Designing a minibinder against Clostridioides difficile GTP cyclohydrolase I

This site poses a mixed chemical problem. An exposed strand edge offers backbone hydrogen bonds, the helices beside it present nonpolar surface, and charged and polar groups line the rim. A binder must cover the greasy part without stranding polar groups away from water. The target is GTP cyclohydrolase I from Clostridioides difficile, possibly just one domain of it. Nothing here was tested in a laboratory: all structures and effects on binding are model predictions.

Target sequence: MHSYTEDQIMAAESAISGLLAAFNIDEGDHTDNTPHRVAKAWADVLGGYTENPADHLATTFTAPQNPGLVVVRNIRMQSTCAHHLLPITGTATVAYRPRPGERVVGLSKINRLVDGYARRLQVQENI

Starting binder sequence: SSITVKVFAAGGGLQLVIIRFDFDNDDEDEEASLSFLLRILKAFLKMMGIDWDDDDDDDDEDVFVEIVVEN

Backbone model:
């Protein structure tokens, strides 16, 4: 797992400064460090691109002989639309039933999977 | 608003996957929210040995997919 470099953060900071300047936005002390804070925040928002979130499912356990439905509820999701970079928010529930003797994943791995993909831009796909 | 994706598999390592996303209402967000769910679903199917390709022909006899959108 990797993070964005200092050079990438500085380039993002410069772009954000340009955005505020383009709209003549200046709130004095409140916005003096906004480009830096936004650049750091967006490095987190887009952190899913620095990993393959499916890798969180690589560590598994053998399911019991009579496995029940595995349910992970109330996963708060905050993501971003690729078209306009505005927020997409909501709550996810993931449930699955493994066949007996097959693999299951831990609760934290499901949360990390959801979080990893949420930290990417969400695009329209053909259905 | 919500999107629910439900997959029944005849083969592979699992019987059922259900992924539901309850999202704040915005028509544009519906399509992006489906994209998010499909990414997660594909990861689960791959883990269980099921390759799902949503732009190929429809003769996959091992996987049945139901998508429900509620506004």
């Amino acid at each position: 797992m990797h993070s964005y470099t200092e050079d990438q953060i500085m380039a993002a900071e410069s772009a954000i400064s340009g955005l505020l300047a383009a709209f003549n936005i200046d709130e004095g002390d409140h916005t003096d460090n906004t480009p830096h804070r936004v650049a750091k925040a967006w490095a987190d928002v887009l952190g899913g691109y620095t990993e393959n979130p499916a890798d969180h499912l690589a560590t598994t356990f053998t399911a019991p002989q009579n496995p029940g439905l595995v349910v992970v509820r109330n996963i708060r999701m905050q993501s971003t639309c690729a078209h306009h970079l505005l927020p997409i928010t909501g709550t996810a529930t993931v449930a699955y039933r493994p066949r007996p003797g097959e693999r299951v994943v831990g609760l934290s791995k499901i949360n990390r999977l959801v979080d990893g993909y949420a930290r990417r831009l969400q695009v329209q796909e053909n259905i | 608003s919500s999107i629910t994706v439900k997959v029944f598999a005849a083969g592979g390592g699992l019987q059922l996957v259900i992924i539901r996303f309850d999202f704040d209402n915005d028509d544009e967000d519906e399509e992006a929210s489906l994209s998010f769910l499909l990414r997660i679903l594909k990861a689960f199917l791959k883990m269980m040995g099921i390759d799902w390709d949503d732009d190929d022909d429809d003769d996959d006899e091992d996987v049945f997919v139901e998508i429900v959108v509620e506004n």

The 71-residue binder lays its second strand along the target's strand and its first helix against the target's helices. Every substitution is in the binder, and each step is compared with the working design, the best one so far.

Step 1. Binder L16 pairs its backbone with target R97, while binder F23 only grazes target T89 and G90. What do L16G and F23M do?

Result: The pair is predicted to be neutral and is not kept. G16 loses the pairing, and the preceding loop loses hydrogen bonds to target R99, but the binder helix gains contact with target L113 and Y117. These changes may offset each other.

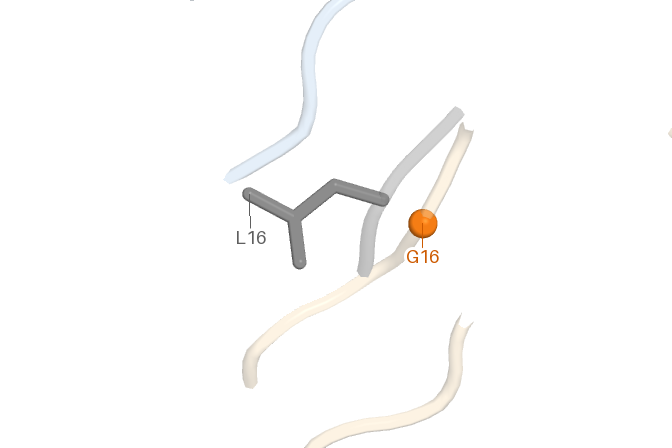
L16G, with no target residue near enough to draw; close-ups show old side chains in gray, new ones in orange and target residues in blue. Dashes in these pictures mark polar contacts in a single prediction; the text follows the consensus of the predictions, so the two can differ.

Step 2. Binder L14 brushes target R97 to R99, L16 pairs with target R97, and F21 rests on target M77 and T89 to A92. How do L14A, L16P and F21N fare?

Result: They underperform badly in silico and are dropped. The model cannot place the binder with confidence. Proline lacks the amide hydrogen used in strand pairing, and asparagine cannot replace a ring's nonpolar surface, so either could be responsible.

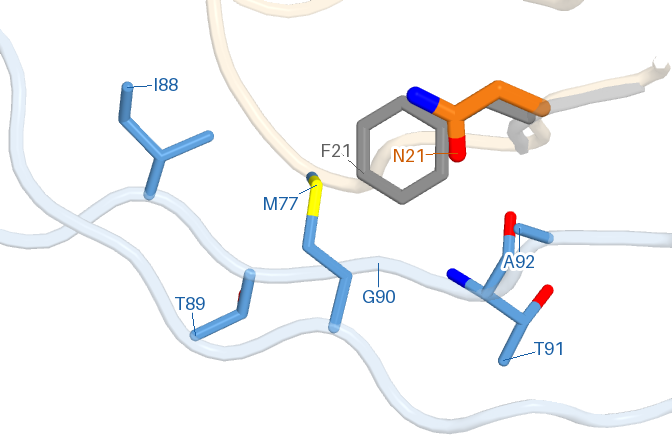
F21N with target M77, I88 and T89 to A92.

Step 3. Binder G13 bonds to the backbone of target R99, A32 touches target Q122, and F44 sits among target L57, V94, Y96, I110 and L113. What follows from G13E, A32K and F44Y?

Result: The set is expected to hurt and is discarded. No reliable binding arrangement emerges. Burying a hydroxyl in the nonpolar pocket may be costly, though the other substitutions could also contribute.

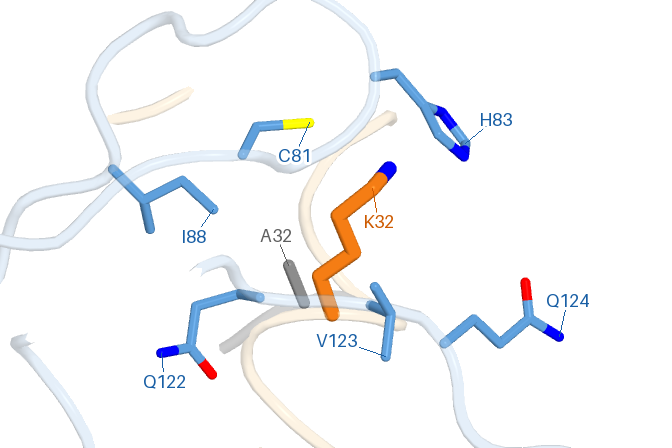
A32K with target C81, H83, I88 and Q122 to Q124.

Step 4. Binder Q15 pairs with target R97 and lies against R99, while binder F36 contacts target M77, V114, Y117, A118 and Q122. What is the effect of Q15G and F36L?

Result: They are predicted to be harmless, and the working design stands. G15 keeps only faint contact with target R97. L36 retains the ring's partners except V114 and adds a backbone hydrogen bond to target Q122, suggesting that this patch does not require an aromatic.

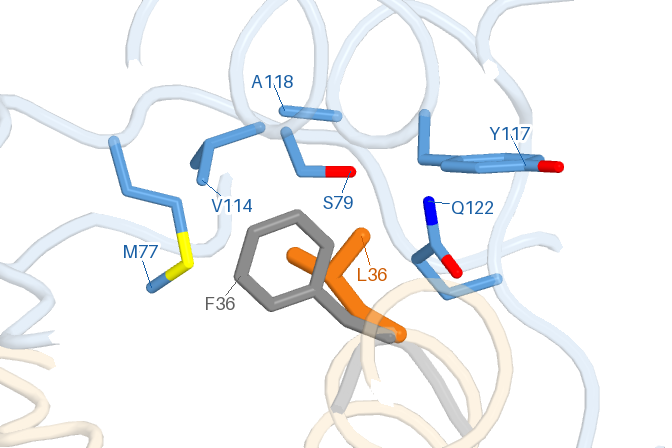
F36L with target M77, S79, V114, Y117, A118 and Q122.

Step 5. Binder D22 pairs with target T91, F44 occupies the nonpolar pocket, and D58 has no lasting target contact. What happens with D22E, F44M and D58K?

Result: This variant outperforms by a wide margin in silico and becomes the working design. E22 keeps the pairing, K58 stays off the interface, and M44 touches target V94, Y96 and L113. Binder Q15 gains hydrogen bonds to target R99 and E102. Flexible methionine may seat the helix better than a rigid ring, but its share of the gain is not isolated.

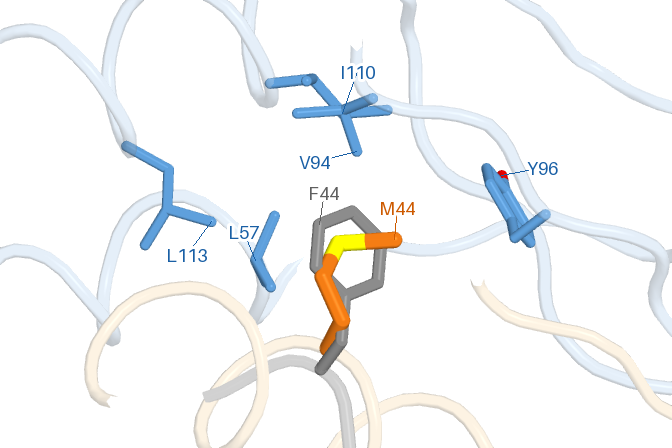
F44M with target L57, V94, Y96, I110 and L113.

Step 6. Binder Q15 now hydrogen-bonds to target R99 and E102, and binder L34 touches target I127. Where do Q15E and L34Y lead?

Result: They are predicted to impair binding and are set aside. Y34 keeps its contact, while E15 trades the glutamine's hydrogen bonds for backbone pairing and a salt bridge with target R97. Nearby target E102 might repel the new carboxylate, and an exposed salt bridge often earns little.

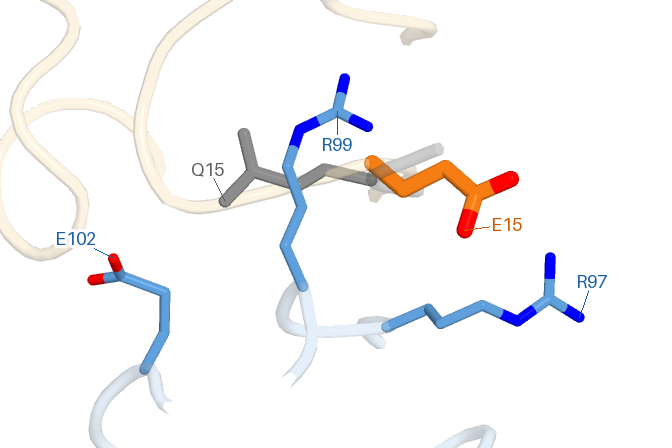
Q15E with target R97, R99 and E102.

Step 7. Binder E22 pairs with target T91, and binder I40 leans on target V114. Do E22Q and I40V change anything?

Result: The predicted effect is neutral, so neither is kept. Q22 preserves the backbone bond, which needs no side-chain charge. V40 contacts target L113, V114 and Y117, so a smaller branched group appears adequate.

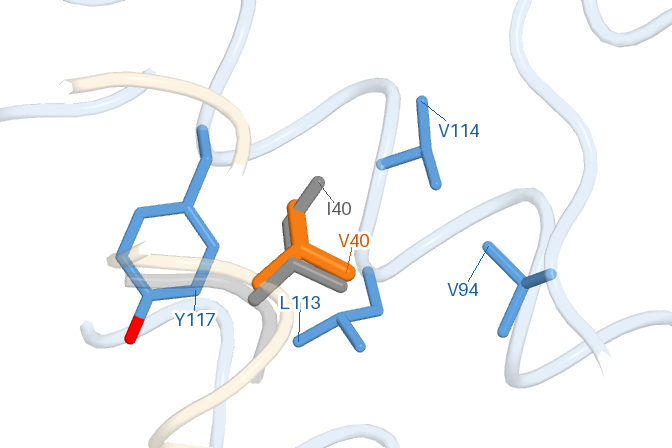
I40V with target V94, L113, V114 and Y117.

Step 8. Binder L14 touches target R97, A32 meets target Q122, and M47 spans target L57, T60, Y96, R103 and V105. What comes of L14D, A32D and M47Q?

Result: The variant performs about equally in silico and is not adopted. D14 still touches target R97, and D32 adds a hydrogen bond to target H83. Q47 retains only target L57 and V105, and binder Q15 loses its bonds to target R99 and E102. The new bond may help balance these losses.

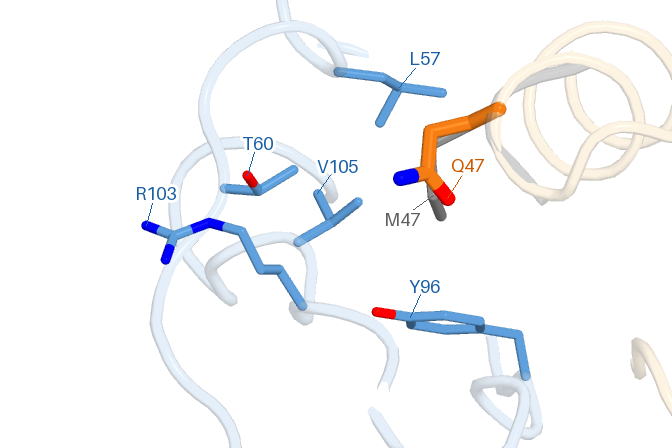
M47Q with target L57, T60, Y96, R103 and V105.

Step 9. Binder G12 skims target R99, and M44 contacts target V94, Y96 and L113. How does the design respond to G12V and M44I?

Result: They are expected neither to help nor to hurt, and the working design is unchanged. V12 makes no lasting contact, while I44 keeps target Y96 and L113. The pocket seems to accept either aliphatic side chain.

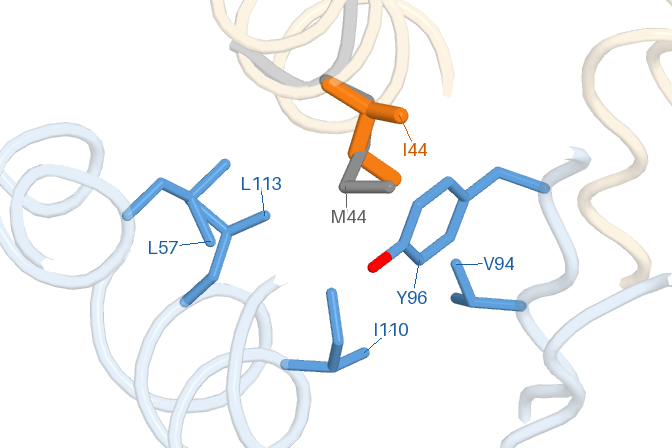
M44I with target L57, V94, Y96, I110 and L113.

Step 10. Binder I18 pairs with target A95, S35 hydrogen-bonds to the backbone of target V123, and M48 touches target Y96. What do I18R, S35V and M48W bring?

Result: Together they are predicted to be neutral and are left behind. R18 keeps the pairing, and V35 exchanges the hydrogen bond for simple contact. W48 extends to target E102, R103 and V105 and bonds to the R103 backbone. Hydrogen bonds lost at binder positions 15 and 35 may cancel that gain.

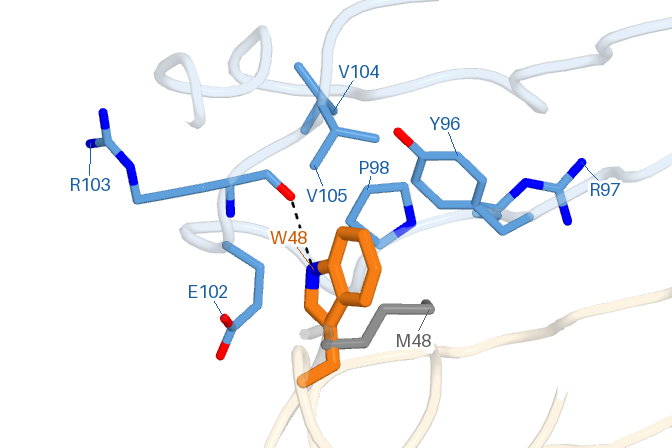
M48W with target Y96 to P98 and E102 to V105.

Step 11. Binder R20 pairs with target T93, and E28 has no persistent target partner. What results from R20L and E28F?

Result: The pair is predicted to be harmful and is rejected. L20 keeps the pairing, and F28 only brushes target I88. The contacts offer little explanation; replacing exposed charges with greasy groups may be unfavorable.

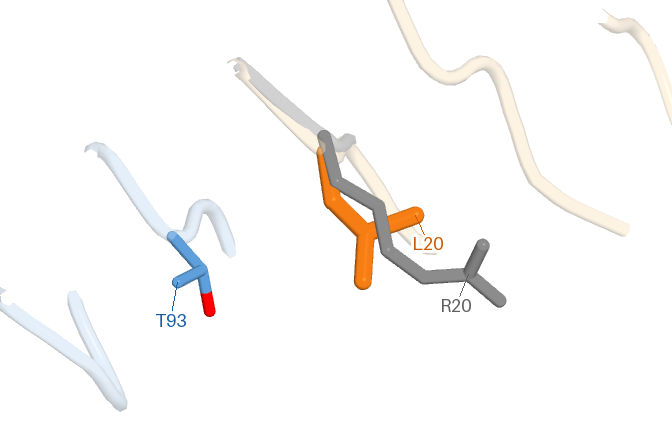
R20L with target T93.

Step 12. Binder L16 pairs with target R97, and A32 touches target Q122. How do L16I and A32Q compare?

Result: They are predicted to improve binding, and both enter the working design. I16 keeps the pairing and also rests against target R97. Q32 reaches target C81, Q122 and V123 and hydrogen-bonds to H83, while binder R39 gains a salt bridge to target E125. Isoleucine's preference for strands and glutamine's reach could each contribute.

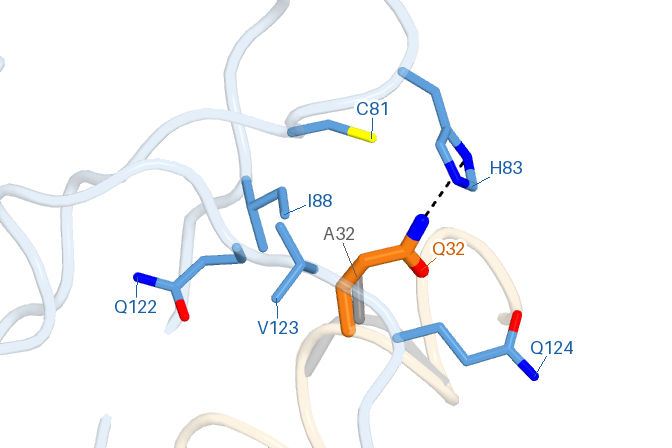
A32Q with target C81, H83, I88 and Q122 to Q124.

Step 13. Binder Q15 hydrogen-bonds to target R99, F36 contacts target M77, Y117, A118 and Q122, and D57 makes no regular target contact. What do Q15R, F36L and D57W do?

Result: The set is predicted to be beneficial and is carried forward. R15 lies along target P98 and R99 despite the like charge, L36 keeps the same partners, and W57 stays off the interface. Binder I16 now reaches target L69, and binder I40 meets target Y117. Packing may be closer overall, but F36L was also in neutral step 4, and no single substitution can be credited.

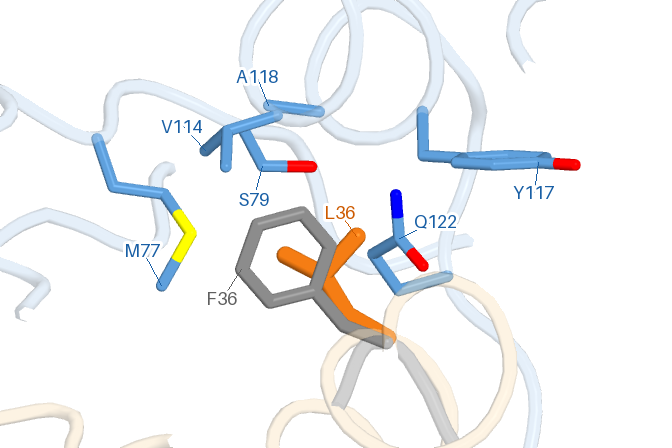
F36L with target M77, S79, V114, Y117, A118 and Q122.

Step 14. Binder L14 bonds through its backbone to target R97, I19 touches target V94, and M47 covers target L57, Y96 and V105. What happens with L14G, I19V and M47L?

Result: The combination is expected to hurt greatly and is dropped. G14 keeps its bond, V19 nearly loses target V94, and L47 exchanges target L57 for R103. Thinner packing and a looser loop are plausible causes. Since Q47 was tolerated in step 8, methionine itself seems dispensable.

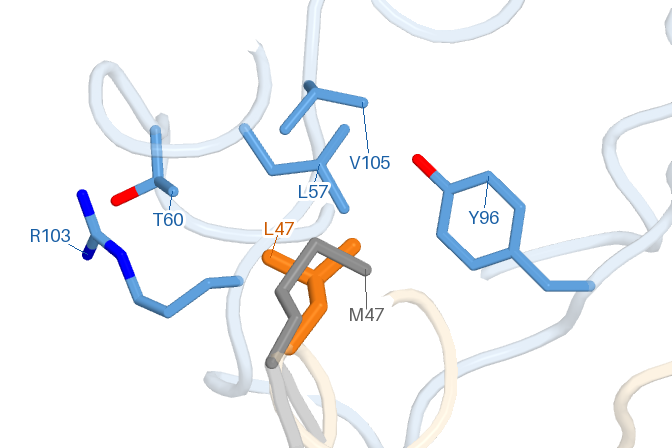
M47L with target L57, T60, Y96, R103 and V105.

Step 15. Binder R15 lies against target P98 and R99, V17 grazes target A95 and Y96, and R20 pairs with target T93. How do R15G, V17M and R20E fare?

Result: They are predicted to be strongly deleterious and are discarded. G15 makes little contact, M17 meets target Y96, and E20 keeps the pairing. Binder I16 loses target L69. Glycine at 15 was tolerated in step 4, in an earlier background, so the other substitutions may matter, including the charge reversal at 20.

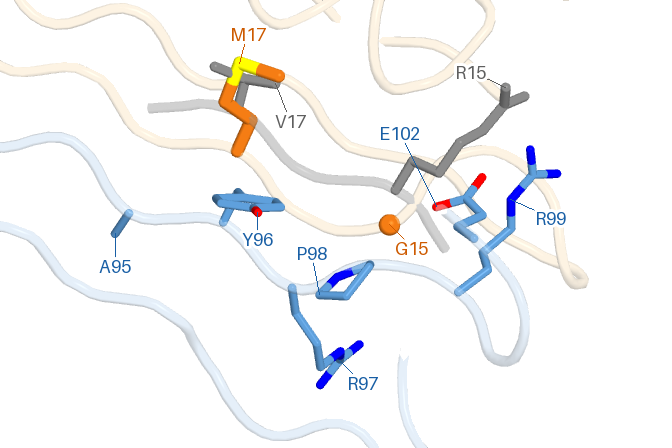
R15G and V17M with target A95 to R99 and E102.

Step 16. Binder G13 skims target R99, R20 pairs with target T93, and D24 forms a salt bridge to target R76 and hydrogen bonds to T89. What follows from G13D, R20E and D24E?

Result: This variant underperforms severely in silico and is not kept. D13 touches target R99, and E20 still pairs. E24 holds target T89 but loses the salt bridge, perhaps because its longer side chain misplaces the charge. R20E, shared with step 15, is also suspect.

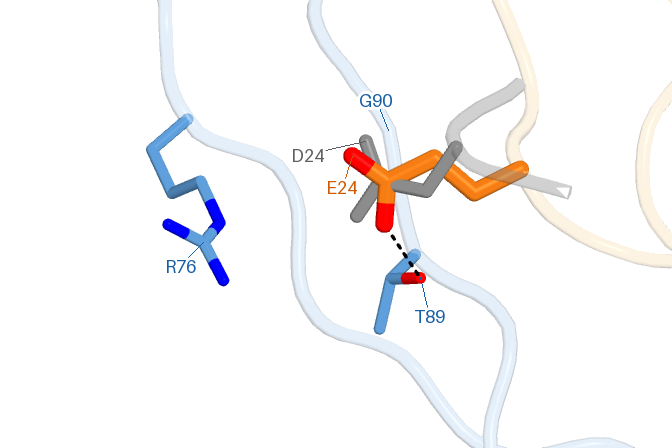
D24E with target R76, T89 and G90.

Step 17. Binder R15 contacts target P98 and R99, D24 engages target R76 and T89, and N25 just brushes target T89. What is the effect of R15M, D24F and N25D?

Result: They are predicted to be very harmful and are rejected. M15 keeps only target R99, D25 has no stable contact, and F24 loses the salt bridge and hydrogen bonds. Losing this polar anchor is a likely contributor.

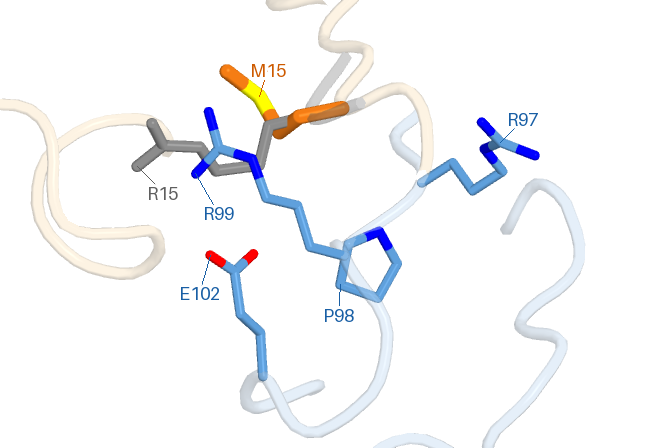
R15M with target R97, P98, R99 and E102.

The best design is the one from step 13, carrying Q15R, L16I, D22E, A32Q, F36L, F44M, D57W and D58K. It far outperforms the start in silico, with a confidently predicted interface.

Final binder sequence: SSITVKVFAAGGGLRIVIIRFEFDNDDEDEEQSLSLLLRILKAMLKMMGIDWDDDDWKDDEDVFVEIVVEN

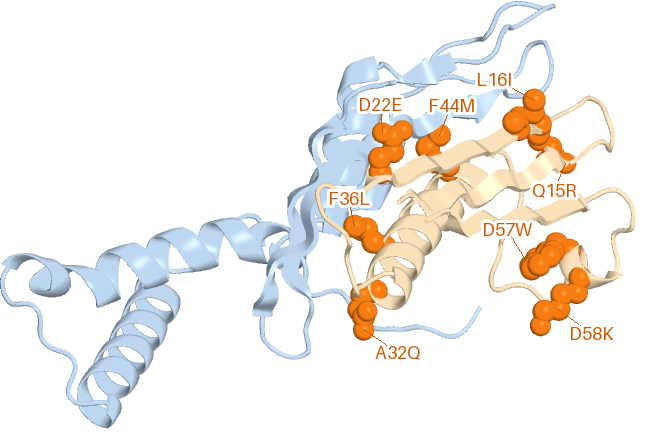
The final complex, with the target pale blue, the binder pale orange and side chains that differ from the start as orange spheres.

The predictions favor a binder strand whose positions 16, 18, 20, 22 and 24 pair with target R97, A95, T93, T91 and T89. They favor isoleucine at binder positions 16 and 19, phenylalanine at 21 against target M77, and aspartate at 24 beside target R76. Arginine at 20 seems worth keeping, since every variant replacing it underperforms, although none isolates it.

On the binder helix, the predictions favor aliphatic side chains at 36, 40 and 44 against target Y117, V114, L113 and Y96, with methionines at 47 and 48 extending the cover. Polar Q32, S35 and R39 suit the rim around target Q122 and V123. The changes to avoid, each seen only alongside others, are proline in the pairing strand, a small polar residue at 21, tyrosine at 44, smaller side chains at 19 and replacement of the aspartate at 24.